How Loop Swaps Reshape an Antibody's Predicted Grip on a DUF721 Domain Protein

A phenylalanine on one of the target's helices offers a greasy, aromatic surface to the antibody's light chain, while more phenylalanines nearby face the heavy chain. The target is a DUF721 domain-containing protein, and the binder is an antibody Fv, a paired heavy chain (HC) and light chain (LC). Everything here, structures and outcomes alike, is computed; no assay has tested whether any of these designs binds.

Target sequence: MKRIKDILNSVIEDIGIKKRVEVAEFVNFAQDFFFRNFGEEITHLFVKKKVLFVGVKSPALRTELQMKKLYLINKVNQEFGKEVIEDIRFIRGK

Starting binder sequence: VH: QVQLQQPGAELVKPGASVKLSCKASGYTDELDTMNWVKQRPGQGLEWIGNVLPGFSYKNYNEKFKNKATLTVDTSSSTAYMQLSSLTSDDSAFYYCVRKGSGSLEYWGQGTLVTVSA VL: EIVMTQAAPSVPVTPGESVSISCRSSKSLVAINGYSSLNWFLQRPGQSPQLLIYRASNRASGVPDRFSGSGSETAFTLRTSRVEAEDVGVYYCMQSAQTPYTFGSGTKLELK

Predicted structure:
Amino acid sequence: MKRIKDILNSVIEDIGIKKRVEVAEFVNFAQDFFFRNFGEEITHLFVKKKVLFVGVKSPALRTELQMKKLYLINKVNQEFGKEVIEDIRFIRGK
Amino acid sequence: QVQLQQPGAELVKPGASVKLSCKASGYTDELDTMNWVKQRPGQGLEWIGNVLPGFSYKNYNEKFKNKATLTVDTSSSTAYMQLSSLTSDDSAFYYCVRKGSGSLEYWGQGTLVTVSA
Amino acid sequence: EIVMTQAAPSVPVTPGESVSISCRSSKSLVAINGYSSLNWFLQRPGQSPQLLIYRASNRASGVPDRFSGSGSETAFTLRTSRVEAEDVGVYYCMQSAQTPYTFGSGTKLELK
């Protein structure tokens, strides 16, 4: 019984580590995905609570990307091979 | 696997305009830009600009901003570059180049534009 | 605009030799993804340019493993080992870190 509790806590910790690694891998992938397509327009990216935030310099490009967000969510998740994010928010670039 | 077809040559008069075509076939990704590159015979390469198919997003090299106009017809998978007010300095090979992998990967064979009186 | 400099306009080689071609940029080419956005192309006589290397060190599909790229930030090297006749042509570096994309002036690889 107490051995089972210790095993369960170790499994929970391993799952948490794997999730953090997956998000980090996704961020690296997403930086590459957006940079290779839009170059220096992309200033920064991060993930919070399954939302990918993408900084975009040009207001016009930011608006157009926002209009195509469902396409981009699906494309990014498909190319990564897992559904890591549920939404993308295009924010002001630095 | 991606192939880009360009006409081989165009002969045009000074002051006229020409519209160069680039038809893509094979697998294409609409998020990869279509780029245009100029090369005068025996000389180096100059990037003119690019367009992202399916978006209004375009970038021009400032040197070519008043010379070149880039468009895409996504229904026919054809990119176009119009060159205006042609002079002898515009005589060159013009390549269309589709981005792939992370760089300018897929090159057309180029169209030789000759501007002569 | 970022200036790309290839100091050597030509390099004579004997088949089977190894050669290096240098390229420098006027500004750092490191992108937000941590890679240097430096690309190498070979233009063989009468042909369109062919992508050899992207992100400073990644070989493009179908490029022989005798080609390798190295360097970061502002200084880059293309190396080819055991040069073959098909490697003759002009080698260009290009930065894609910011628009306008800019090419070096080229380095011609010639057989002796």
């Amino acid at each position: 019984m107490k051995r089972i509790k210790d095993i369960l806590n170790s499994v929970i910790e391993d799952i948490g580590i794997k999730k953090r690694v997956e998000v980090a891998e996704f961020v690296n992938f997403a930086q590459d995905f957006f940079f290779r397509n839009f170059g220096e327009e992309i200033t920064h990216l991060f993930v919070k609570k399954k939302v990918l935030f993408v900084g975009v310099k040009s207001p016009a490009l930011r608006t157009e990307l926002q209009m195509k967000k469902l396409y981009l969510i699906n494309k990014v998740n498909q190319e990564f091979g897992k559904e890591v994010i549920e939404d993308i928010r295009f924010i002001r670039g630095k | 696997q991606v192939q880009l077809q360009q006409p081989g040559a165009e002969l045009v008069k000074p002051g006229a305009s020409v519209k160069l075509s680039c038809k893509a076939s094979g697998y294409t990704d609409e998020l990869d830009t279509m780029n245009w590159v100029k090369q005068r015979p025996g000389q180096g390469l100059e990037w003119i600009g690019n367009v992202l198919p399916g978006f209004s997003y375009k970038n021009y090299n400032e040197k070519f901003k008043n010379k070149a106009t880039l468009t895409v017809d996504t229904s026919s998978s054809t990119a176009y570059m119009q060159l205006s007010s042609l002079t002898s300095d515009d005589s060159a090979f013009y390549y269309c180049v589709r981005k792939g992998s992370g760089s300018l990967e897929y090159w057309g064979q180029g169209t030789l534009v000759t501007v002569s009186a | 605009e970022i200036v790309m400099t290839q100091a050597a306009p030509s390099v004579p080689v004997t088949p089977g030799e190894s050669v290096s071609i240098s390229c420098r940029s006027s500004k750092s080419l490191v992108a937000i993804n941590g890679y240097s956005s430096l690309n190498w192309f070979l233009q063989r006589p009468g042909q369109s340019p062919q992508l050899l290397i992207y992100r400073a060190s990644n070989r493009a599909s179908g490029v022989p493993d005798r080609f390798s790229g190295s360097g970061s930030e502002t200084a880059f090297t293309l190396r080819t080992s055991r040069v073959e006749a098909e490697d003759v042509g002009v080698y260009y570096c290009m930065q894609s870190a910011q628009t306008p994309y800019t090419f070096g002036s080229g380095t011609k690889l010639e057989l002796k």

Numbering runs sequentially along each chain. Residues tagged HC or LC belong to the binder, and untagged ones belong to the target.

That phenylalanine is F35, which touches LC A31 and LC I32 in the starting design. The heavy chain covers a neighboring surface: HC L31 meets F33, N37, Y71 and L72, HC L52 meets F38, and HC F55 lies against E64, L65 and K68. Charge pairs sit toward the edges, HC D29 with K75 and LC R55 with D32. Each round below swaps residues in the current lead, and the swaps are kept only if the result is predicted to be better.

Round 1. What happens with HC L31T + HC T33N + HC F55Y + LC R55H? HC L31 and HC F55 make the nonpolar contacts just described, HC T33 only grazes N37, and LC R55 pairs with D32.

Result: The combination is predicted to be strongly damaging, and the start remains the current lead. The model finds no trustworthy docked arrangement, so there are no new contacts to compare. Threonine is smaller and more polar than leucine, which may weaken the greasy contact at HC 31, but the four swaps cannot be separated.

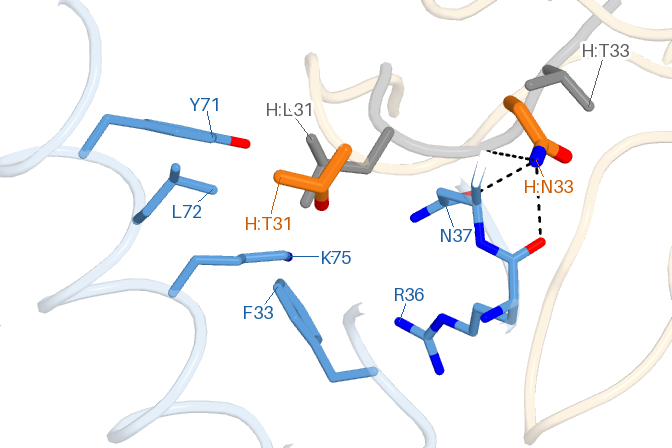
HC L31T and HC T33N, with target residues F33, R36, N37, Y71, L72 and K75; the old side chains are gray, the new ones orange and the target's blue. In every panel, a dashed line is a polar contact in that particular model; the text follows the consensus of the predictions, so the two can differ.

Round 2. Does LC A97V change the picture? LC A97 sits in the third light-chain loop, with only marginal contact to F35 and E40.

Result: This swap is predicted to be advantageous, and it joins the current lead. LC V97 still makes only marginal contact with the same two residues. Valine is larger and more nonpolar than alanine, but the listed contacts do not explain the gain.

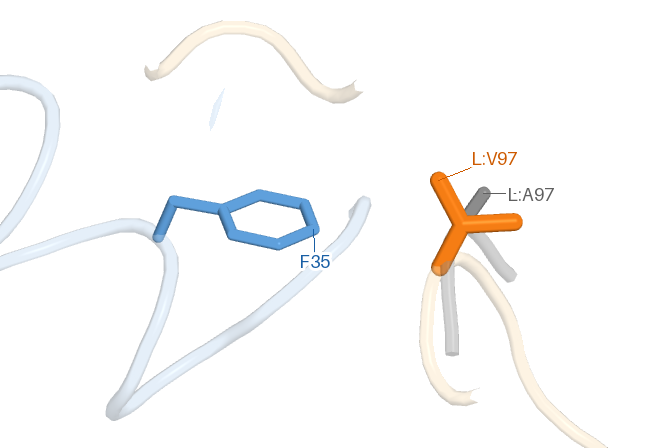
LC A97V beside target residue F35.

Round 3. How does the current lead respond to HC L31V + HC Y57S + LC Y35M + LC R55N? In this lead, HC L31 also reaches F38 and K75. HC Y57 touches E41 and L61, and its backbone hydrogen-bonds to E64. LC R55 pairs with D32 but lies near the like-charged R36, and LC Y35 has no steady target contact.

Result: The set is disfavored by the calculation, and the current lead stands. HC V31 keeps only N37 and F38, HC S57 has slight contact with L61 and E64, and LC N55 merely grazes D32. LC M35 still has no steady contact. Smaller side chains at HC 31 and HC 57 probably cover less of the target, though the share of each swap is unknown.

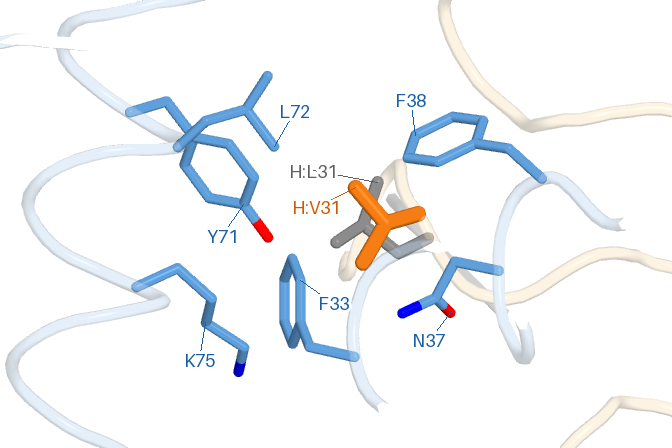
HC L31V among target residues F33, N37, F38, Y71, L72 and K75.

Round 4. Can an aromatic ring stand in for a charge in HC E30W? HC E30, in the first heavy-chain loop, forms a salt bridge with K68.

Result: The swap is predicted to be tolerated, with no clear change, so it is not carried forward. HC W30 gives up the salt bridge but lies against K68 and Y71. Its broad aromatic surface may compensate for the lost charge pairing.

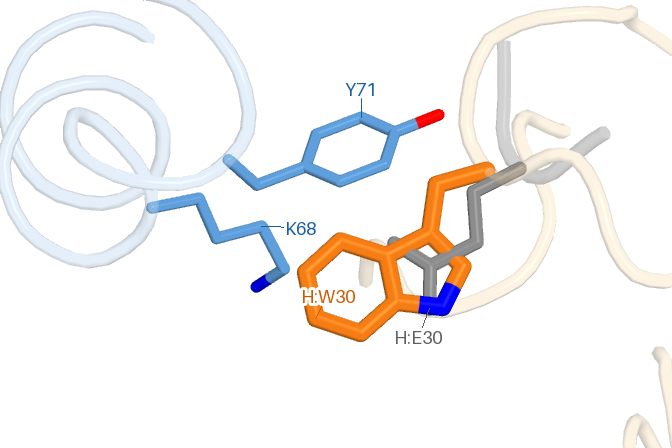
HC E30W near target residues K68 and Y71.

Round 5. What do HC S56T + HC Y57L + HC G102Q + LC A31G do together? HC S56 hydrogen-bonds to E64 through both backbone and side chain. HC Y57 touches E41 and L61, with a backbone hydrogen bond to E64. LC A31 rests on F35, and HC G102 has no steady contact.

Result: The group is about neutral in the calculation, and the current lead is unchanged. HC T56 keeps both bonds to E64, as expected of another hydroxyl residue. HC L57 holds L61 but loses E41 and its backbone bond, LC G31 scarcely meets F35, and HC Q102 just reaches R36. Elsewhere, LC K27 gains a salt bridge with E40 while LC T99 loses its side-chain hydrogen bond there, so gains and losses may roughly cancel.

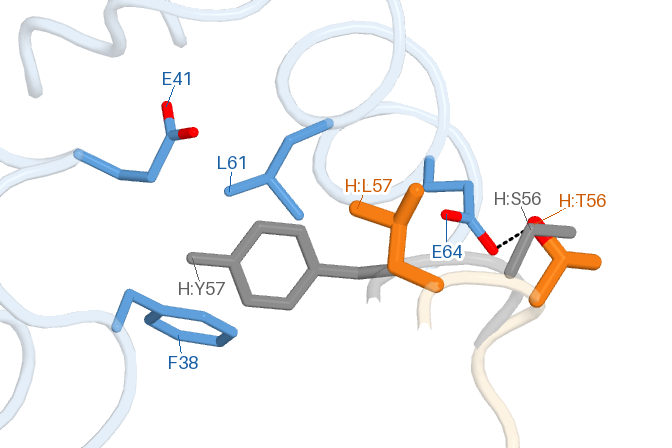
HC Y57L and HC S56T with target residues F38, E41, L61 and E64.

Round 6. How much does side-chain size matter in HC L31A? HC L31 spans F33, N37, F38, Y71, L72 and K75.

Result: This single swap is predicted to be damaging, and the current lead holds. HC A31 retains only N37. Alanine is nonpolar too, so the likely problem is its small size.

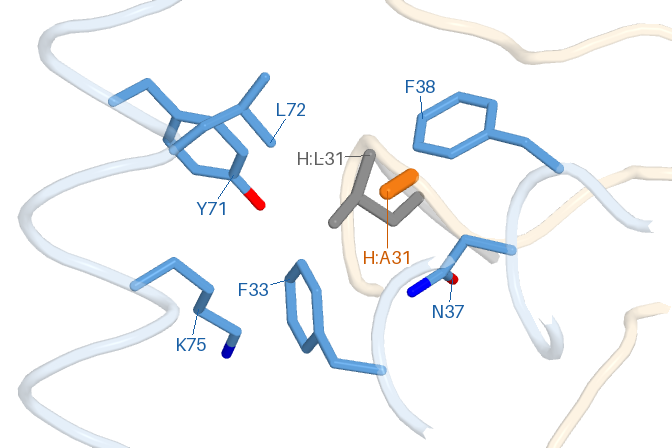
HC L31A with target residues F33, N37, F38, Y71, L72 and K75.

Round 7. Where does HC E30D + HC F55Y + HC Y57R + LC N33D lead? HC E30 pairs with K68, and HC F55 covers L61, E64, L65 and K68. HC Y57 touches E41 and L61, with its backbone bonded to E64, while LC N33 hydrogen-bonds to D32.

Result: The calculation strongly disfavors the group, which is dropped. No reliable interface emerges, so the new contacts are unknown. Tyrosine's added hydroxyl may suit the largely nonpolar setting at HC 55 poorly, but this round cannot single out that swap.

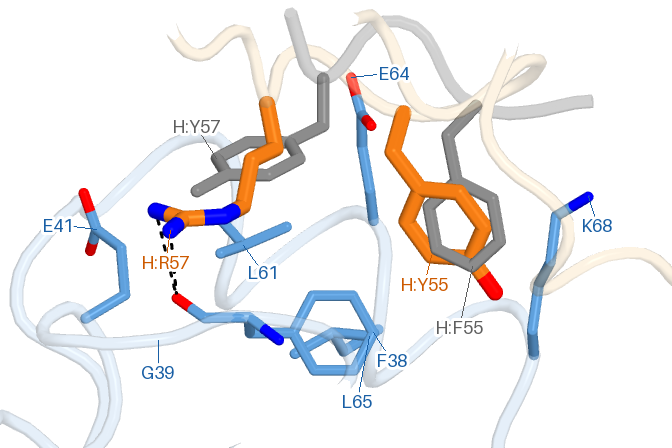
HC F55Y and HC Y57R with target residues F38, G39, E41, L61, E64, L65 and K68.

Round 8. Is another ring acceptable in HC F55H? HC F55 lies against L61, E64, L65 and K68 from the second heavy-chain loop.

Result: Alone, this swap is predicted to be severely damaging, and the current lead stays. The model again offers no dependable pose. Histidine is aromatic but more polar than phenylalanine, which may make it a poor partner for L61 and L65.

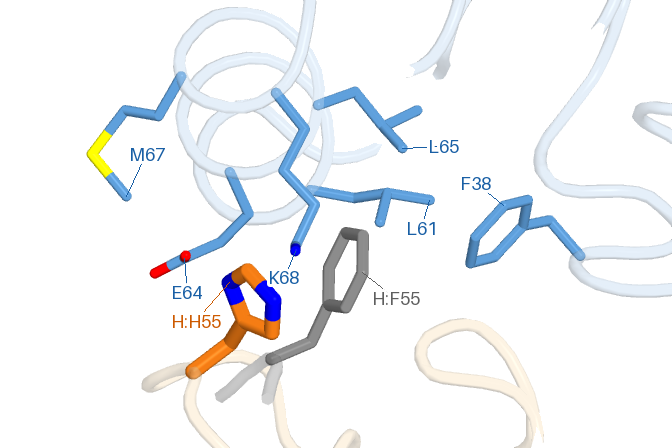
HC F55H with target residues F38, L61, E64, L65, M67 and K68.

Round 9. What if the neighboring serine becomes a proline, HC S56P? HC S56 hydrogen-bonds to E64 through its backbone and side chain.

Result: The swap is disfavored, and the current lead is retained. HC P56 touches A60, L61 and E64 but loses both hydrogen bonds, while HC Y57 shifts contact from L61 to F38. Proline has no side-chain hydroxyl to replace serine's, a plausible part of the cost.

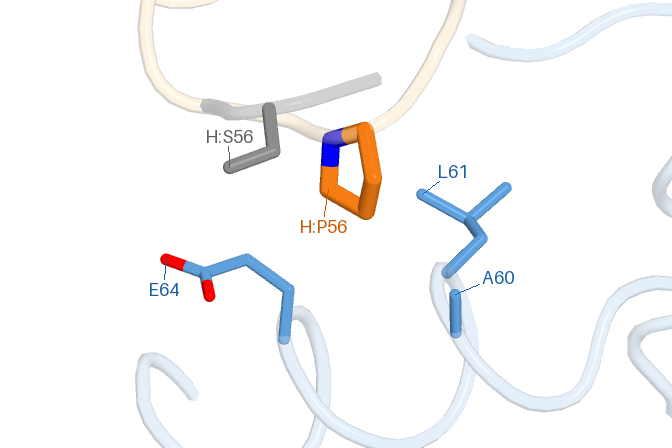
HC S56P with target residues A60, L61 and E64.

Round 10. Does adding a negative charge help in LC N33D? LC N33 hydrogen-bonds to D32 and lies against it.

Result: The change is predicted to be damaging and is not kept. LC D33 stays against D32 without the hydrogen bond. Two negative charges now sit close together, so repulsion is the likely reason.

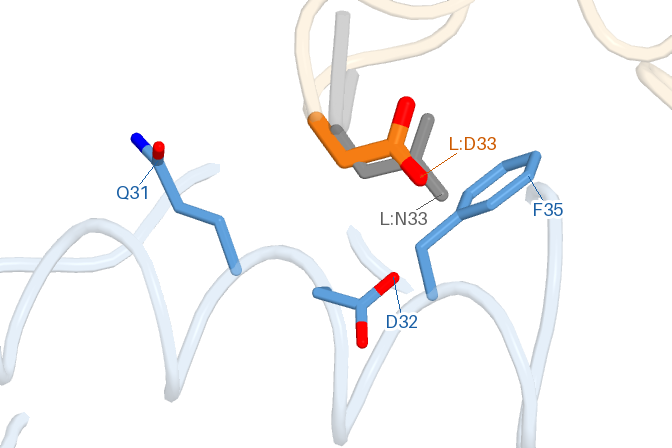
LC N33D near target residues Q31, D32 and F35.

Round 11. How does HC G54S + HC Y57G + LC S37T + LC R55K fare? HC G54 grazes K68 and LC S37 grazes F35. HC Y57 contacts E41 and L61, with a backbone hydrogen bond to E64, and LC R55 pairs with D32.

Result: The set is predicted to be far worse, leaving the current lead in place. No new contacts can be read with confidence. Glycine at HC 57 removes the aromatic side chain, a possible contributor, but the other swaps may matter as much.

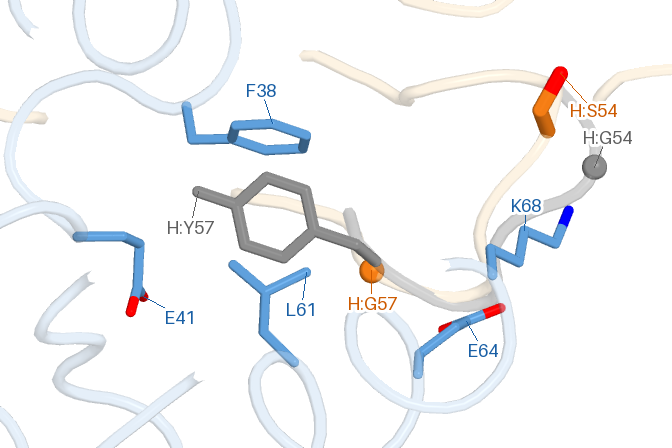
HC Y57G and HC G54S with target residues F38, E41, L61, E64 and K68.

Round 12. What does a large aromatic do in HC G54F? HC G54 has only slight contact with K68.

Result: The swap is favored by the calculation and joins the current lead. HC F54 lies against K68 and Y71, and its backbone hydrogen-bonds to K68. HC F55 also gains L72. In exchange, HC E30 loses its salt bridge with K68, HC L31 loses L72, and HC S56 loses its backbone bond to E64. The added aromatic surface may outweigh those losses.

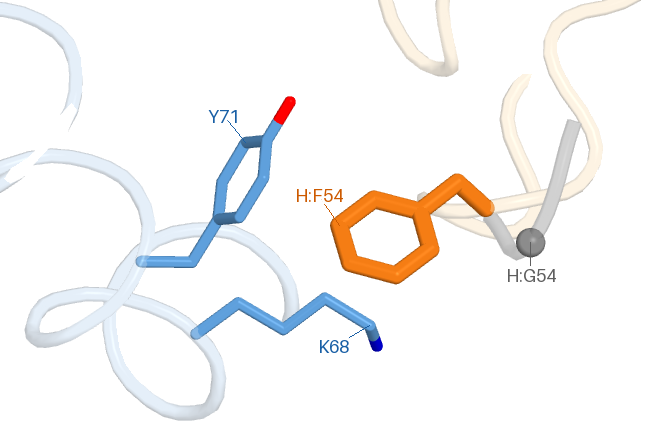
HC G54F with target residues K68 and Y71.

Round 13. With HC F54 in place, is its neighbor still needed, or will HC F55S do? HC F55 now covers F38, E64, L65, K68 and L72.

Result: The single swap is predicted to be damaging, so HC F55 stays. HC S55 keeps only E64. HC F54 picks up L65 and L72, and HC L31 regains L72, yet this does not rescue the design. Serine is small and polar, and probably cannot replace the nonpolar surface of phenylalanine.

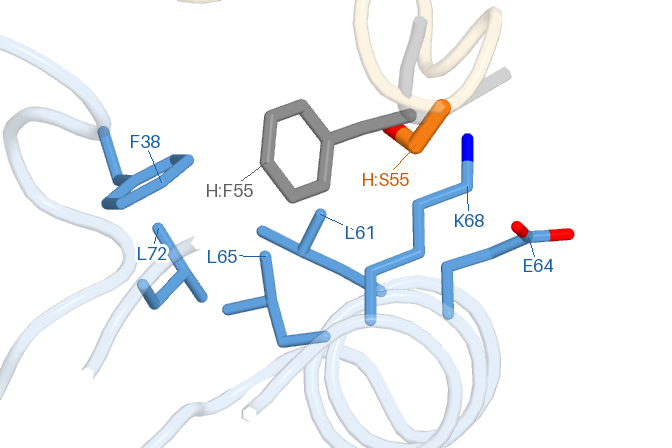
HC F55S with target residues F38, L61, E64, L65, K68 and L72.

Round 14. What follows from HC E30R + HC S101K + LC N58S + LC T99G? HC E30 now hydrogen-bonds to Y71. LC T99 bonds to E40 through backbone and side chain, while HC S101 and LC N58 have no steady target contact.

Result: Together these swaps are predicted to be advantageous, and all four enter the current lead. HC R30 lies against Y71, and LC G99 keeps the backbone hydrogen bond to E40. HC K101 and LC S58 still lack steady contact. Elsewhere, HC Y57 gains S58, HC K99 gains R36 and LC N33 gains F35. The contacts do not show which swap brings the benefit.

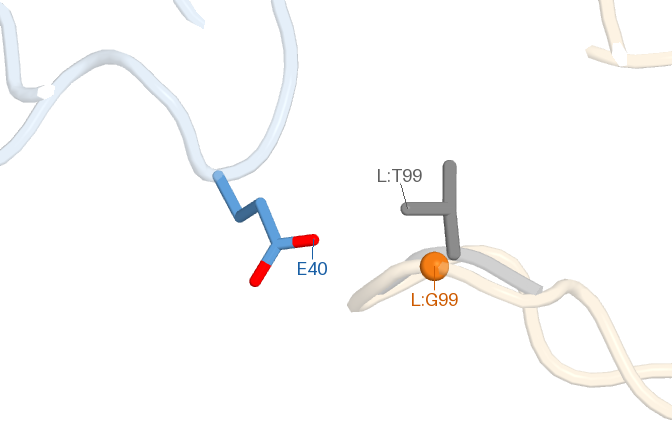
LC T99G beside target residue E40.

Round 15. Can the current lead absorb HC F55Y + LC A31D + LC S96A + LC G99T? HC F55 covers F38, E64, L65, K68 and L72. LC A31 rests on F35, LC S96 grazes it, and LC G99 has its backbone bond to E40.

Result: The combination is strongly disfavored, and the current lead survives intact. The model gives no credible placement for the new side chains. A charged aspartate is a doubtful neighbor for the nonpolar ring of F35, but blame cannot be divided among the four swaps.

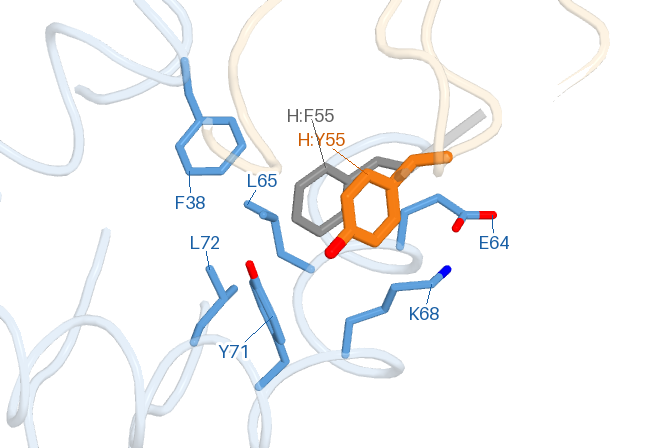
HC F55Y laid onto the earlier design's pose, with target residues F38, E64, L65, K68, Y71 and L72.

The overall best is therefore the design from Round 14, carrying LC A97V, HC G54F, HC E30R, HC S101K, LC N58S and LC T99G. It is predicted to be far better than the start.

Final binder sequence: VH: QVQLQQPGAELVKPGASVKLSCKASGYTDRLDTMNWVKQRPGQGLEWIGNVLPFFSYKNYNEKFKNKATLTVDTSSSTAYMQLSSLTSDDSAFYYCVRKGKGSLEYWGQGTLVTVSA VL: EIVMTQAAPSVPVTPGESVSISCRSSKSLVAINGYSSLNWFLQRPGQSPQLLIYRASSRASGVPDRFSGSGSETAFTLRTSRVEAEDVGVYYCMQSVQGPYTFGSGTKLELK

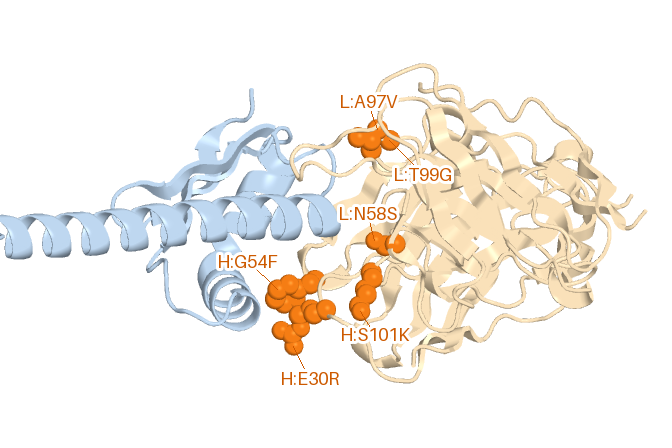
The whole final complex, with the target pale blue, the binder pale orange and the side chains that differ from the start shown as orange spheres.

What does this target want from a binder? The predictions favor a nonpolar heavy-chain center. HC 55 calls for phenylalanine: histidine and serine each fail alone, and tyrosine appears only in failed groups. HC 31 favors leucine, since alanine loses contact and ranks worse; valine and threonine also lose, though in mixed sets. An aromatic at HC 54 adds useful contact with K68 and Y71.

Around that center, the needs are less settled. HC 57 seems to suit a sizable side chain that can reach L61: leucine is tolerated in a group, while serine, glycine and arginine occur only in losing ones. HC 30 can accept tryptophan, and arginine fits within a winning set. At HC 56, serine is favored over proline, but its backbone bond to E64 is not indispensable, because the better design of Round 12 lacks it.

On the light chain, LC 33 should stay neutral beside D32. LC R55 keeps its salt bridge with D32 in the best design, and its replacements lose only in company, so its importance is likely but unproven. LC 31 favors a small, uncharged residue near F35, again with that doubt. Glycine at LC 99 can hold E40 through its backbone, and valine is favored at LC 97 for reasons the contacts leave open. HC D29, HC L52 and LC I32 also contact the target, but no round tests them. Above all, the predictions advise against trimming or adding polarity to the nonpolar center, and against placing negative charge beside D32.